User: What is the target?

Expert: It is LolA, a cell envelope biogenesis protein from Hyphomicrobiales, whose family ferries bacterial lipoproteins across the periplasm.

User: These are the starting sequences.

Target: MSRKTFPLLAGFVATLTLASSAFGQTPPVRPAAPAPKAPAPAATAGKQDTTPPTLDRVNGYFNGIKGLQADFTQIAPDGRRFGGVLYLLRPGRMRFEYAPPATLEVVADGRSVSIRDRKLKTQDVYFIGQTPLKFLLAPKIDVAKDSKVTDLKRVGADIVLSLEDKSTLGGTSRIRVNFDGDSHALKEWTVTDPQGNDTRVMLSNLNLAAMPDRSLFLIEEQKIVEPKN

Minibinder, 85 residues: MSLNEKVTIDVEKLRKQVDEAVEDYKKNGGDPSKLFEKLKKIFEKLDNLEDIRVFYEIVKEVIKEHGLPPGFFFLFFFQMLLQLQ

Computed backbone of the complex, before any changes:
């Protein structure tokens, strides 16, 4: 009788899964107290890079990426997880190939980004610069010039860059990017919309030697509609 | 348009709701968070793919009619599509 039409929508804000992060967040006594008795002095432990990150180095991390293939996990604002393969051929070319049963496709062809859904039968095309993806796709990335940098620091094992973009998304949105603190590999990013909803993308199995085939980056059969000025 | 043959909701009422949300946004100092909230509330009341597709097309049309940049709704549409997966 009743239609339980979108049980998935509601029930799984089991994002309560934060379960309140109830790990008893005391400052860990662990730094030392219980286990280590006589590790080697700081001389050997000092191999970890503690140099404060700089914007010039971060620009280098981005601009140094020519081709990339990686597995991705995407966490939507409602906590649902999607996976697939990310292909990148900088500048401007990118494909999120979502694993079934997802019907979403995101492709950048060097100029535009297409978002297509095969089930809903929709396609939208944007100039790259109108999207938050410009942080990764611009021909020459200069984060301070391309956006407002609000923070850059080491957090745990990561270098974390925080950006704010007012100019292309119709309001303030934020992008947080994590690089590995030692290898400087791109690990993940989070886009936060004007309502504060997060979409997080995490990469694994990175292949930075990959040069994906250019045919992956064709926007299929749809007219590319440029915004009118 | 075949969309009207498949839909179960009043398309003119839906368009008016979307148009009013965008007009309120333009009149009230341009707070995108409030606009996204209103549009999301409309979206969440839709219960089949045909009505959702109509909503999607109406939002695109209303944005264009009001002279808003196309990229304005990139995140809104992307998050809506993720929710439908």
């Amino acid at each position: 009788m009743s239609r339980k039409t979108f049980p998935l929508l509601a029930g799984f804000v089991a994002t309560l899964t934060l379960a309140s992060s109830a790990f008893g967040q005391t400052p860990p006594v662990r730094p030392a107290a219980p286990a280590p008795k006589a590790p080697a002095p700081a001389a050997t432990a000092g191999k970890q890079d503690t140099t404060p990150p700089t914007l010039d180095r971060v620009n280098g991390y981005f601009n140094g990426i020519k081709g990339l293939q990686a597995d991705f996990t995407q966490i939507a604002p409602d906590g649902r997880r999607f996976g697939g393969v990310l292909y990148l051929l900088r500048p401007g070319r990118m494909r999120f190939e979502y694993a079934p049963p997802a019907t979403l496709e995101v492709v950048a062809d060097g100029r535009s980004v297409s978002i297509r859904d095969r089930k809903l039968k929709t396609q939208d095309v944007y100039f790259i610069g109108q999207t938050p993806l410009k942080f990764l796709l611009a021909p020459k990335i200069d984060v301070a010039k391309d956006s407002k940098v609000t923070d850059l620091k080491r957090v745990g094992a990561d270098i974390v860059l925080s950006l704010e973009d007012k100019s292309t998304l119709g309001g303030t949105s934020r992008i947080r990017v994590n690089f590995d603190g030692d290898s400087h590999a791109l690990k993940e990013w989070t886009v936060t919309d004007p309502q504060g909803n997060d979409t997080r993308v995490m990469l694994s199995n990175l292949n930075l030697a990959a040069m994906p085939d250019r045919s992956l980056f064709l926007i299929e059969e749809q007219k590319i509609v440029e915004p009118k000025n | 348009m075949s969309l009207n043959e498949k839909v179960t909701i009043d398309v003119e009422k839906l368009r008016k709701q979307v148009d009013e949300a965008v007009e309120d946004y333009k009149k009230n100092g341009g707070d995108p968070s409030k606009l996204f909230e209103k549009l999301k509330k409309i979206f969440e009341k839709l219960d089949n793919l045909e009505d959702i597709r109509v909503f999607y097309e109406i939002v695109k049309e209303v944005i264009k009619e009001h002279g808003l940049p196309p990229g304005f709704f990139f995140l809104f549409f992307f998050q809506m599509l993720l929710q439908l997966q």

What is the site like?

Expert: It combines nonpolar target residues, including Phe82, Leu104, Ile115 and Pro132, with charged ones such as Asp117, Asp124 and Asp193. The binder meets it with helices 2, 3 and 4. All structures and binding effects here come from calculation, not experiment.

User: With the starting design as the baseline, what do R53I in helix 3 and L81Y in helix 4 do?

Expert: Predicted binding is much weaker. Ile53 only grazes target Leu120, which Arg53 lies against. Tyr81 keeps Leu81's contacts with target Leu104 and Asp117 and adds hydrogen bonds to Thr122 and Asp124, but binder Leu49, Ile52 and Leu82 lose contacts. The larger ring may unsettle its neighbors.

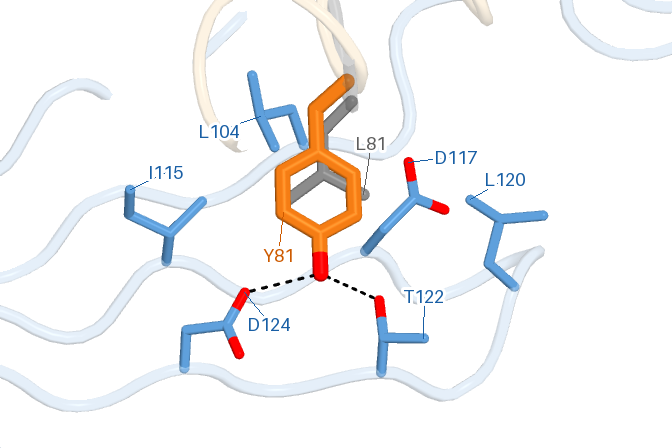
L81Y beside target Leu104, Ile115, Thr122 and Asp124, with the old side chain gray, the new one orange and the target blue. The close-ups each come from a single predicted structure, whose polar contacts are dashed; the text goes by what most predictions agree on, which may be fewer bonds.

User: What about L81Y with Y56V in helix 3 and F74Y in helix 4?

Expert: This mutant is strongly disfavored, and the calculation cannot place it reliably. Valine cannot make Tyr56's hydrogen bond to target Asp124. Phe74 nestles among target Ile115, Tyr126, Thr131 and Pro132, where an added hydroxyl might fit poorly. Any of the three could be responsible.

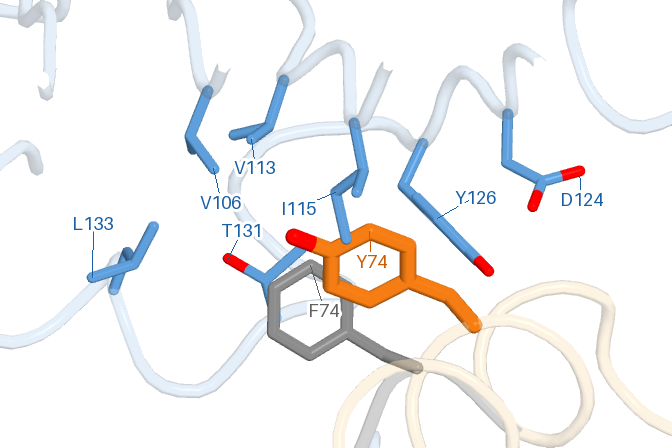
F74Y overlaid on the baseline pose, near target Ile115, Tyr126 and Thr131.

User: And F72L with L84T, both in helix 4?

Expert: The pair is expected to enhance affinity and becomes the baseline. Phe72 rests on target Gly170, whereas Leu72 skims that loop. Thr84 settles against target Leu120, which Leu84 hardly reaches. Smaller side chains may fit these spots better, though neither mutation is tested alone.

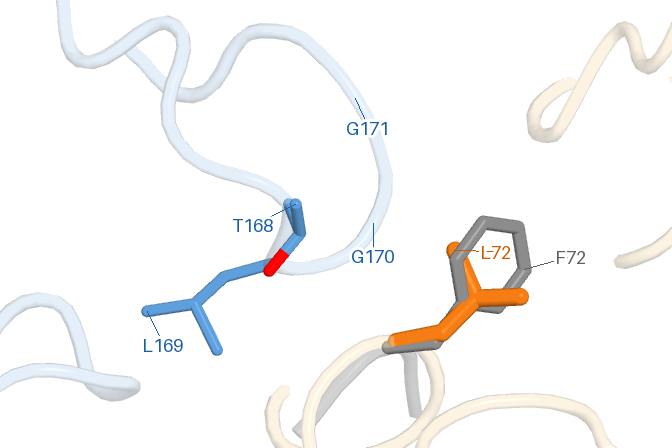
F72L beside target Thr168, Leu169, Gly170 and Gly171.

User: How do E37D and E44M in helix 2 fare?

Expert: They are predicted to be harmful. Position 37 stays marginally near target Gln195, and Met44 loses Glu44's faint contact with target Lys4. Such small contact changes do not explain the result.

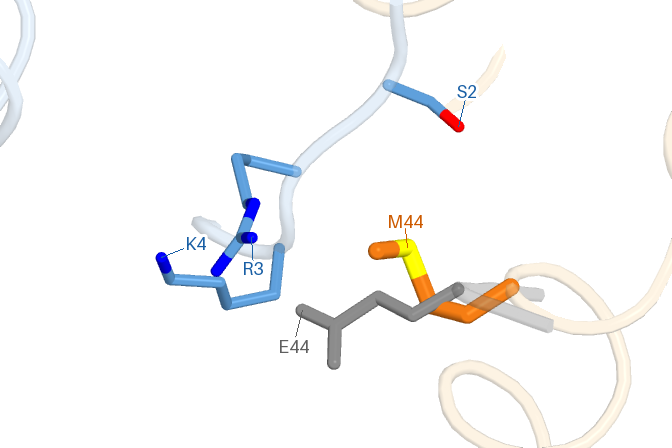
E44M near target Ser2, Arg3 and Lys4.

User: What about E37N with the loop mutation D47W?

Expert: Predicted binding is about the same, so the baseline stays. Asn37 hydrogen-bonds to target Gln195, which Glu37 only brushes, while Trp47 gives up Asp47's contact with target Ser2.

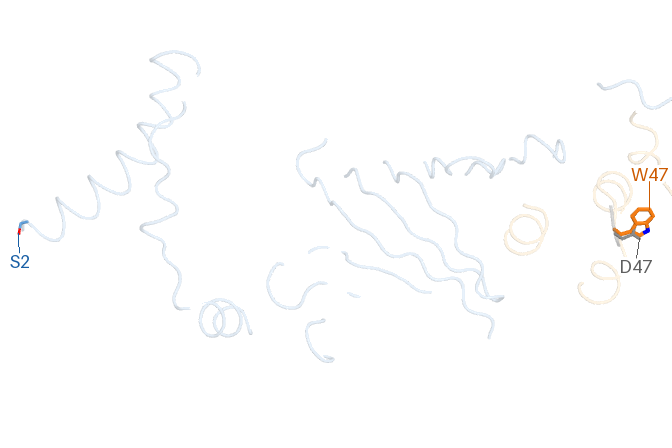
D47W near target Ser2.

User: What happens with L81S, T84W and Q85N at the binder's C-terminus?

Expert: The mutant is expected to be a weaker binder. Ser81 largely loses leucine's hold on target Leu104 and Asp117. Trp84 still meets target Leu120, and Asn85, like glutamine, hydrogen-bonds to Thr103 and Asp117. The binder moves, and its Tyr56 leaves target Asp124. Lost nonpolar bulk at 81 may contribute.

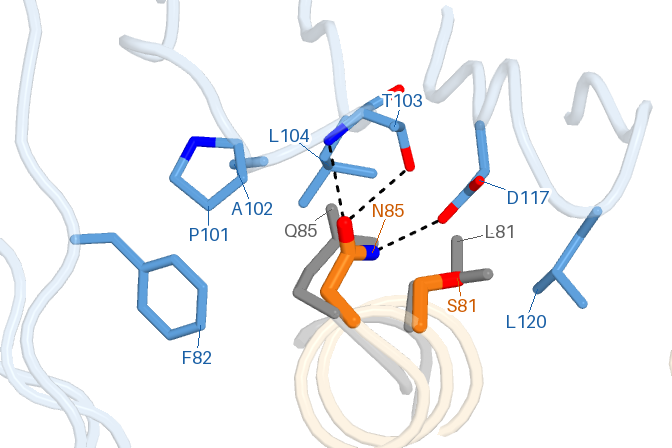
Q85N and L81S among target Phe82, Thr103, Leu104 and Asp117.

User: And N4T in an early loop, K45E in helix 2 and E50G in helix 3?

Expert: These are predicted to be harmless but bring no gain, and are not kept. Thr4 newly brushes target Lys121, Glu45 loses a marginal contact with target Lys4, and position 50 stays off the interface.

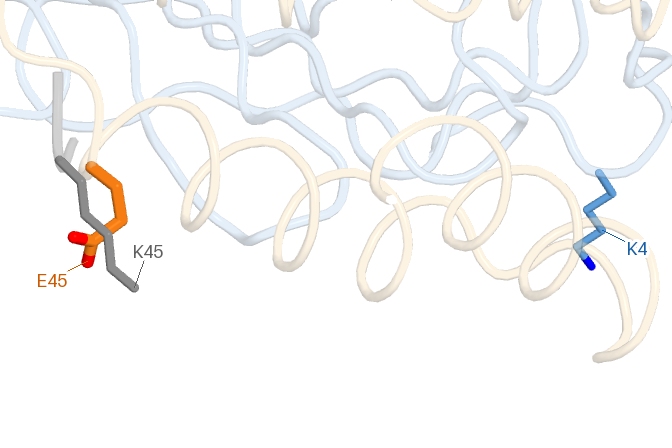
K45E near target Lys4.

User: What do F43R in helix 2 and F74W do?

Expert: They are expected to reduce affinity sharply, and no dependable binding arrangement emerges. Tryptophan may be too large for Phe74's niche beside target Ile115 and Tyr126. Phe43 has only a backbone hydrogen bond to target Lys4, but a charge there could disturb the binder's fold.

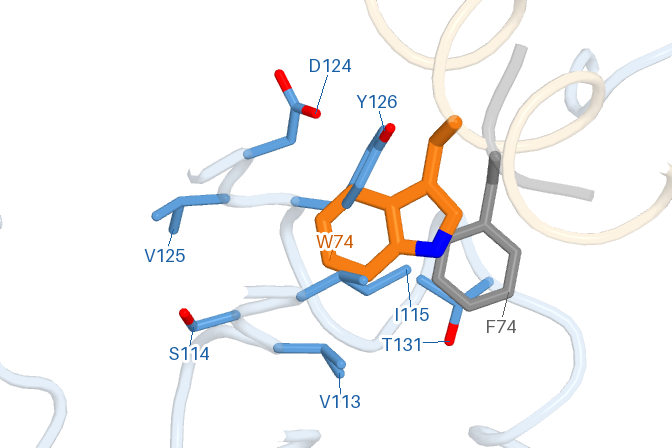
F74W overlaid on the baseline pose, near target Val113, Ile115 and Tyr126.

User: How about I42F in helix 2 with L82W in helix 4?

Expert: The calculation heavily disfavors them. Position 42 stays off the target. Trp82 keeps leucine's contacts with target Phe82 and Leu104 and reaches Tyr98, but the backbone hydrogen bond to Arg80 disappears and the binder repositions. The bulky ring may force that movement.

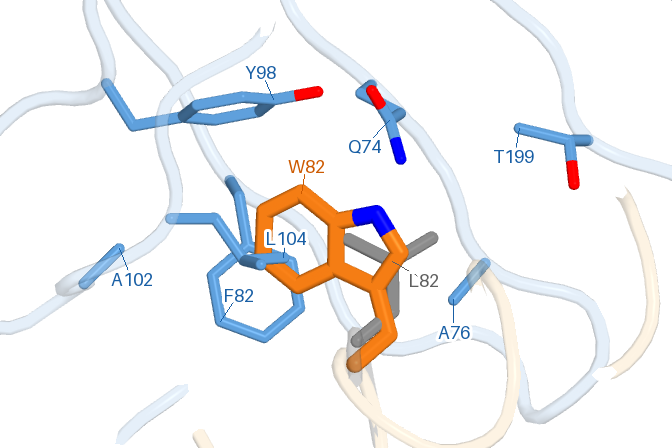
L82W beside target Phe82, Tyr98 and Leu104.

User: What about L49G in helix 3 with F74L and F78I in helix 4?

Expert: Predicted binding is far weaker, with no trustworthy placement. Glycine removes the side chain lying against target Lys119 and Leu120. The other mutations remove the rings that meet target Ile115, Phe78 also reaching Leu104. Together they probably strip away too much nonpolar surface.

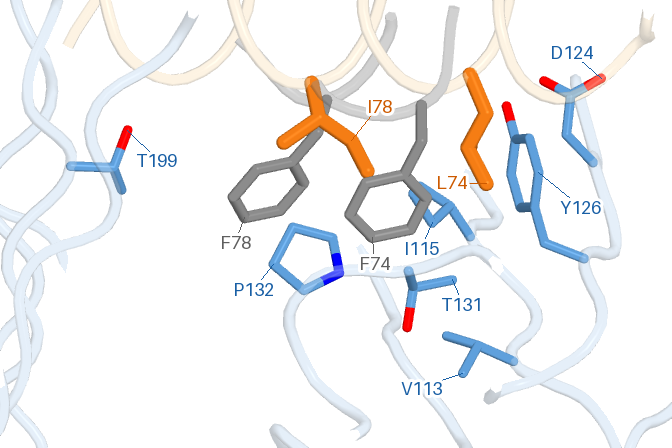
F74L and F78I overlaid on the baseline pose, near target Ile115, Tyr126 and Pro132.

User: And the loop mutations N4G and L46Y with Y56H?

Expert: This combination is predicted to be helpful and becomes the baseline. Position 4 remains off the target, and Tyr46 loses a backbone hydrogen bond to target Lys4. His56 keeps tyrosine's contact with target Thr122 and hydrogen bond to Asp124, while binder Lys40 gains a hydrogen bond to target Gln195. A compact donor may suit this polar patch, but the credit cannot be divided.

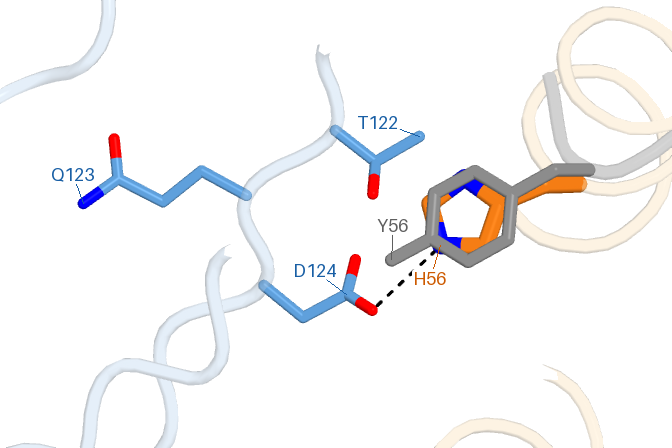
Y56H beside target Thr122, Gln123 and Asp124.

User: What follows from K40N in helix 2, P69N in a loop and Q79R in helix 4?

Expert: Expected affinity is essentially unchanged, so the baseline holds. Asn40 keeps the hydrogen bond to target Gln195 but loses lysine's salt bridge to Asp193. Arg79, still against target Pro77, forms its own bridge to Asp193, perhaps compensating. Asn69 adds a hydrogen bond to target Gln130, where proline has no lasting contact.

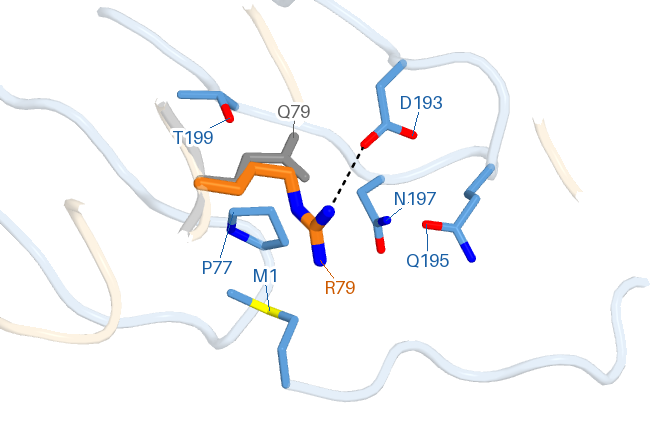
Q79R near target Pro77, Asp193 and Asn197.

User: What about E37M with L75F and L81M in helix 4?

Expert: The calculation is indifferent, and they are not carried forward. Met37 loses a faint contact with target Gln195, and Met81 meets Leu104 as leucine does. Phe75 retains target Pro132, Val191 and Asp193 and adds Thr168, Ser173 and Pro194. However, binder Pro32, Ser33 and Phe36 leave target Pro194, so gains and losses may cancel.

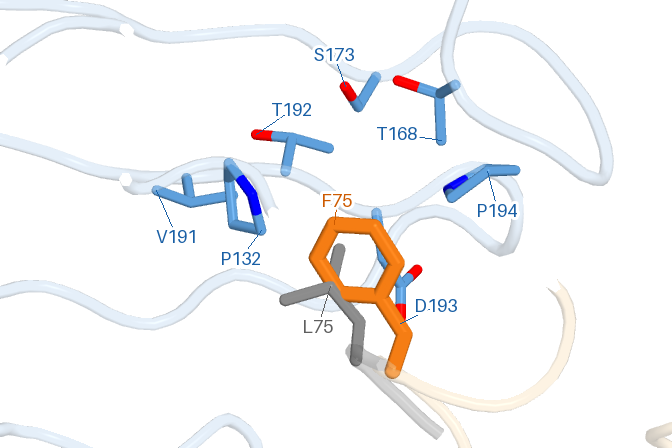
L75F among target Pro132, Val191, Asp193 and Pro194.

User: How do L49H, F74L and L82F fare?

Expert: They are expected to reduce affinity. His49 preserves contact with target Lys119 and Leu120, but Leu74 no longer reaches target Pro132. Binder Phe82 still meets target Phe82 and Leu104, without the backbone bond to Arg80. The binder shifts, gaining contacts near the target's C-terminus while helix 2 leaves target Pro194. Less bulk at 74 and more at 82 may both fit poorly.

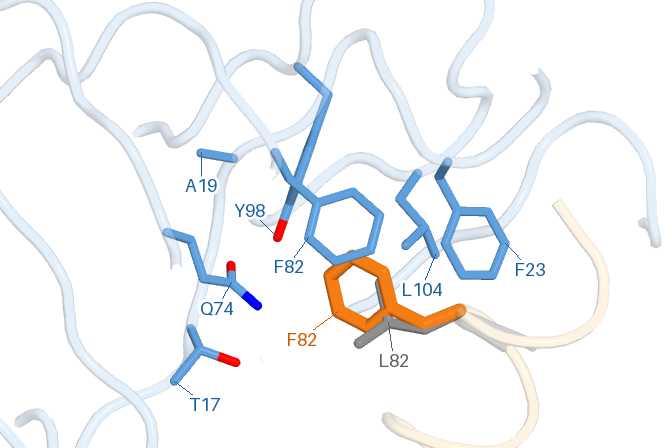
L82F near target Phe82, Tyr98 and Leu104, with the baseline binder overlaid on the mutant's pose.

User: And P32A and E37Q in helix 2 with L49M?

Expert: The set is predicted to be neutral and is not kept. Ala32 loses proline's contact with target Pro194, Gln37 still only grazes Gln195, and Met49 keeps Leu120 but not Lys119. Binder Lys40 and Leu82 also lose hydrogen bonds, so these contacts seem dispensable here.

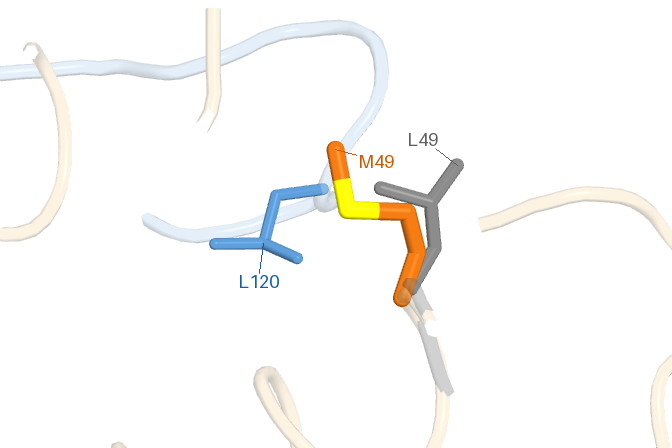
L49M beside target Leu120, with the baseline binder overlaid on the mutant's pose.

User: Which design is best overall?

Expert: The one carrying N4G, L46Y, Y56H, F72L and L84T. It is expected to be a stronger binder than the starting design, and its interface is modelled with confidence.

Final sequence: MSLGEKVTIDVEKLRKQVDEAVEDYKKNGGDPSKLFEKLKKIFEKYDNLEDIRVFHEIVKEVIKEHGLPPGLFFLFFFQMLLQTQ

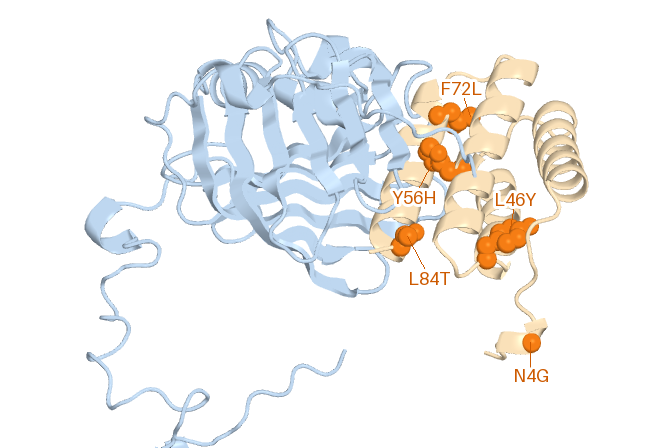
The final complex, with the target pale blue, the binder pale orange and the mutated side chains as orange spheres.

User: What does this target want from a binder?

Expert: The predictions favor a closely fitted nonpolar face on helix 4: Phe74 and Phe78 against target Ile115, leucine or phenylalanine at 75 by target Pro132, and leucine or methionine at 81 with Leu82 against target Leu104. Binder Leu49, Ile52 and Thr84 cover target Leu120.

Polar partners surround that face. A hydrogen-bond donor at binder position 56 and Lys60 engage target Asp124, Lys40 or Arg79 pairs with target Asp193, and Gln85 bonds to target Thr103 and Asp117.

The calculation disfavors every mutant that replaces Phe74, puts tyrosine or serine at 81, or puts an aromatic ring at 82. Those mutations always come with others, so their individual costs are inferred. Extra contacts alone do not ensure stronger predicted binding, especially when the binder moves or loses contacts elsewhere.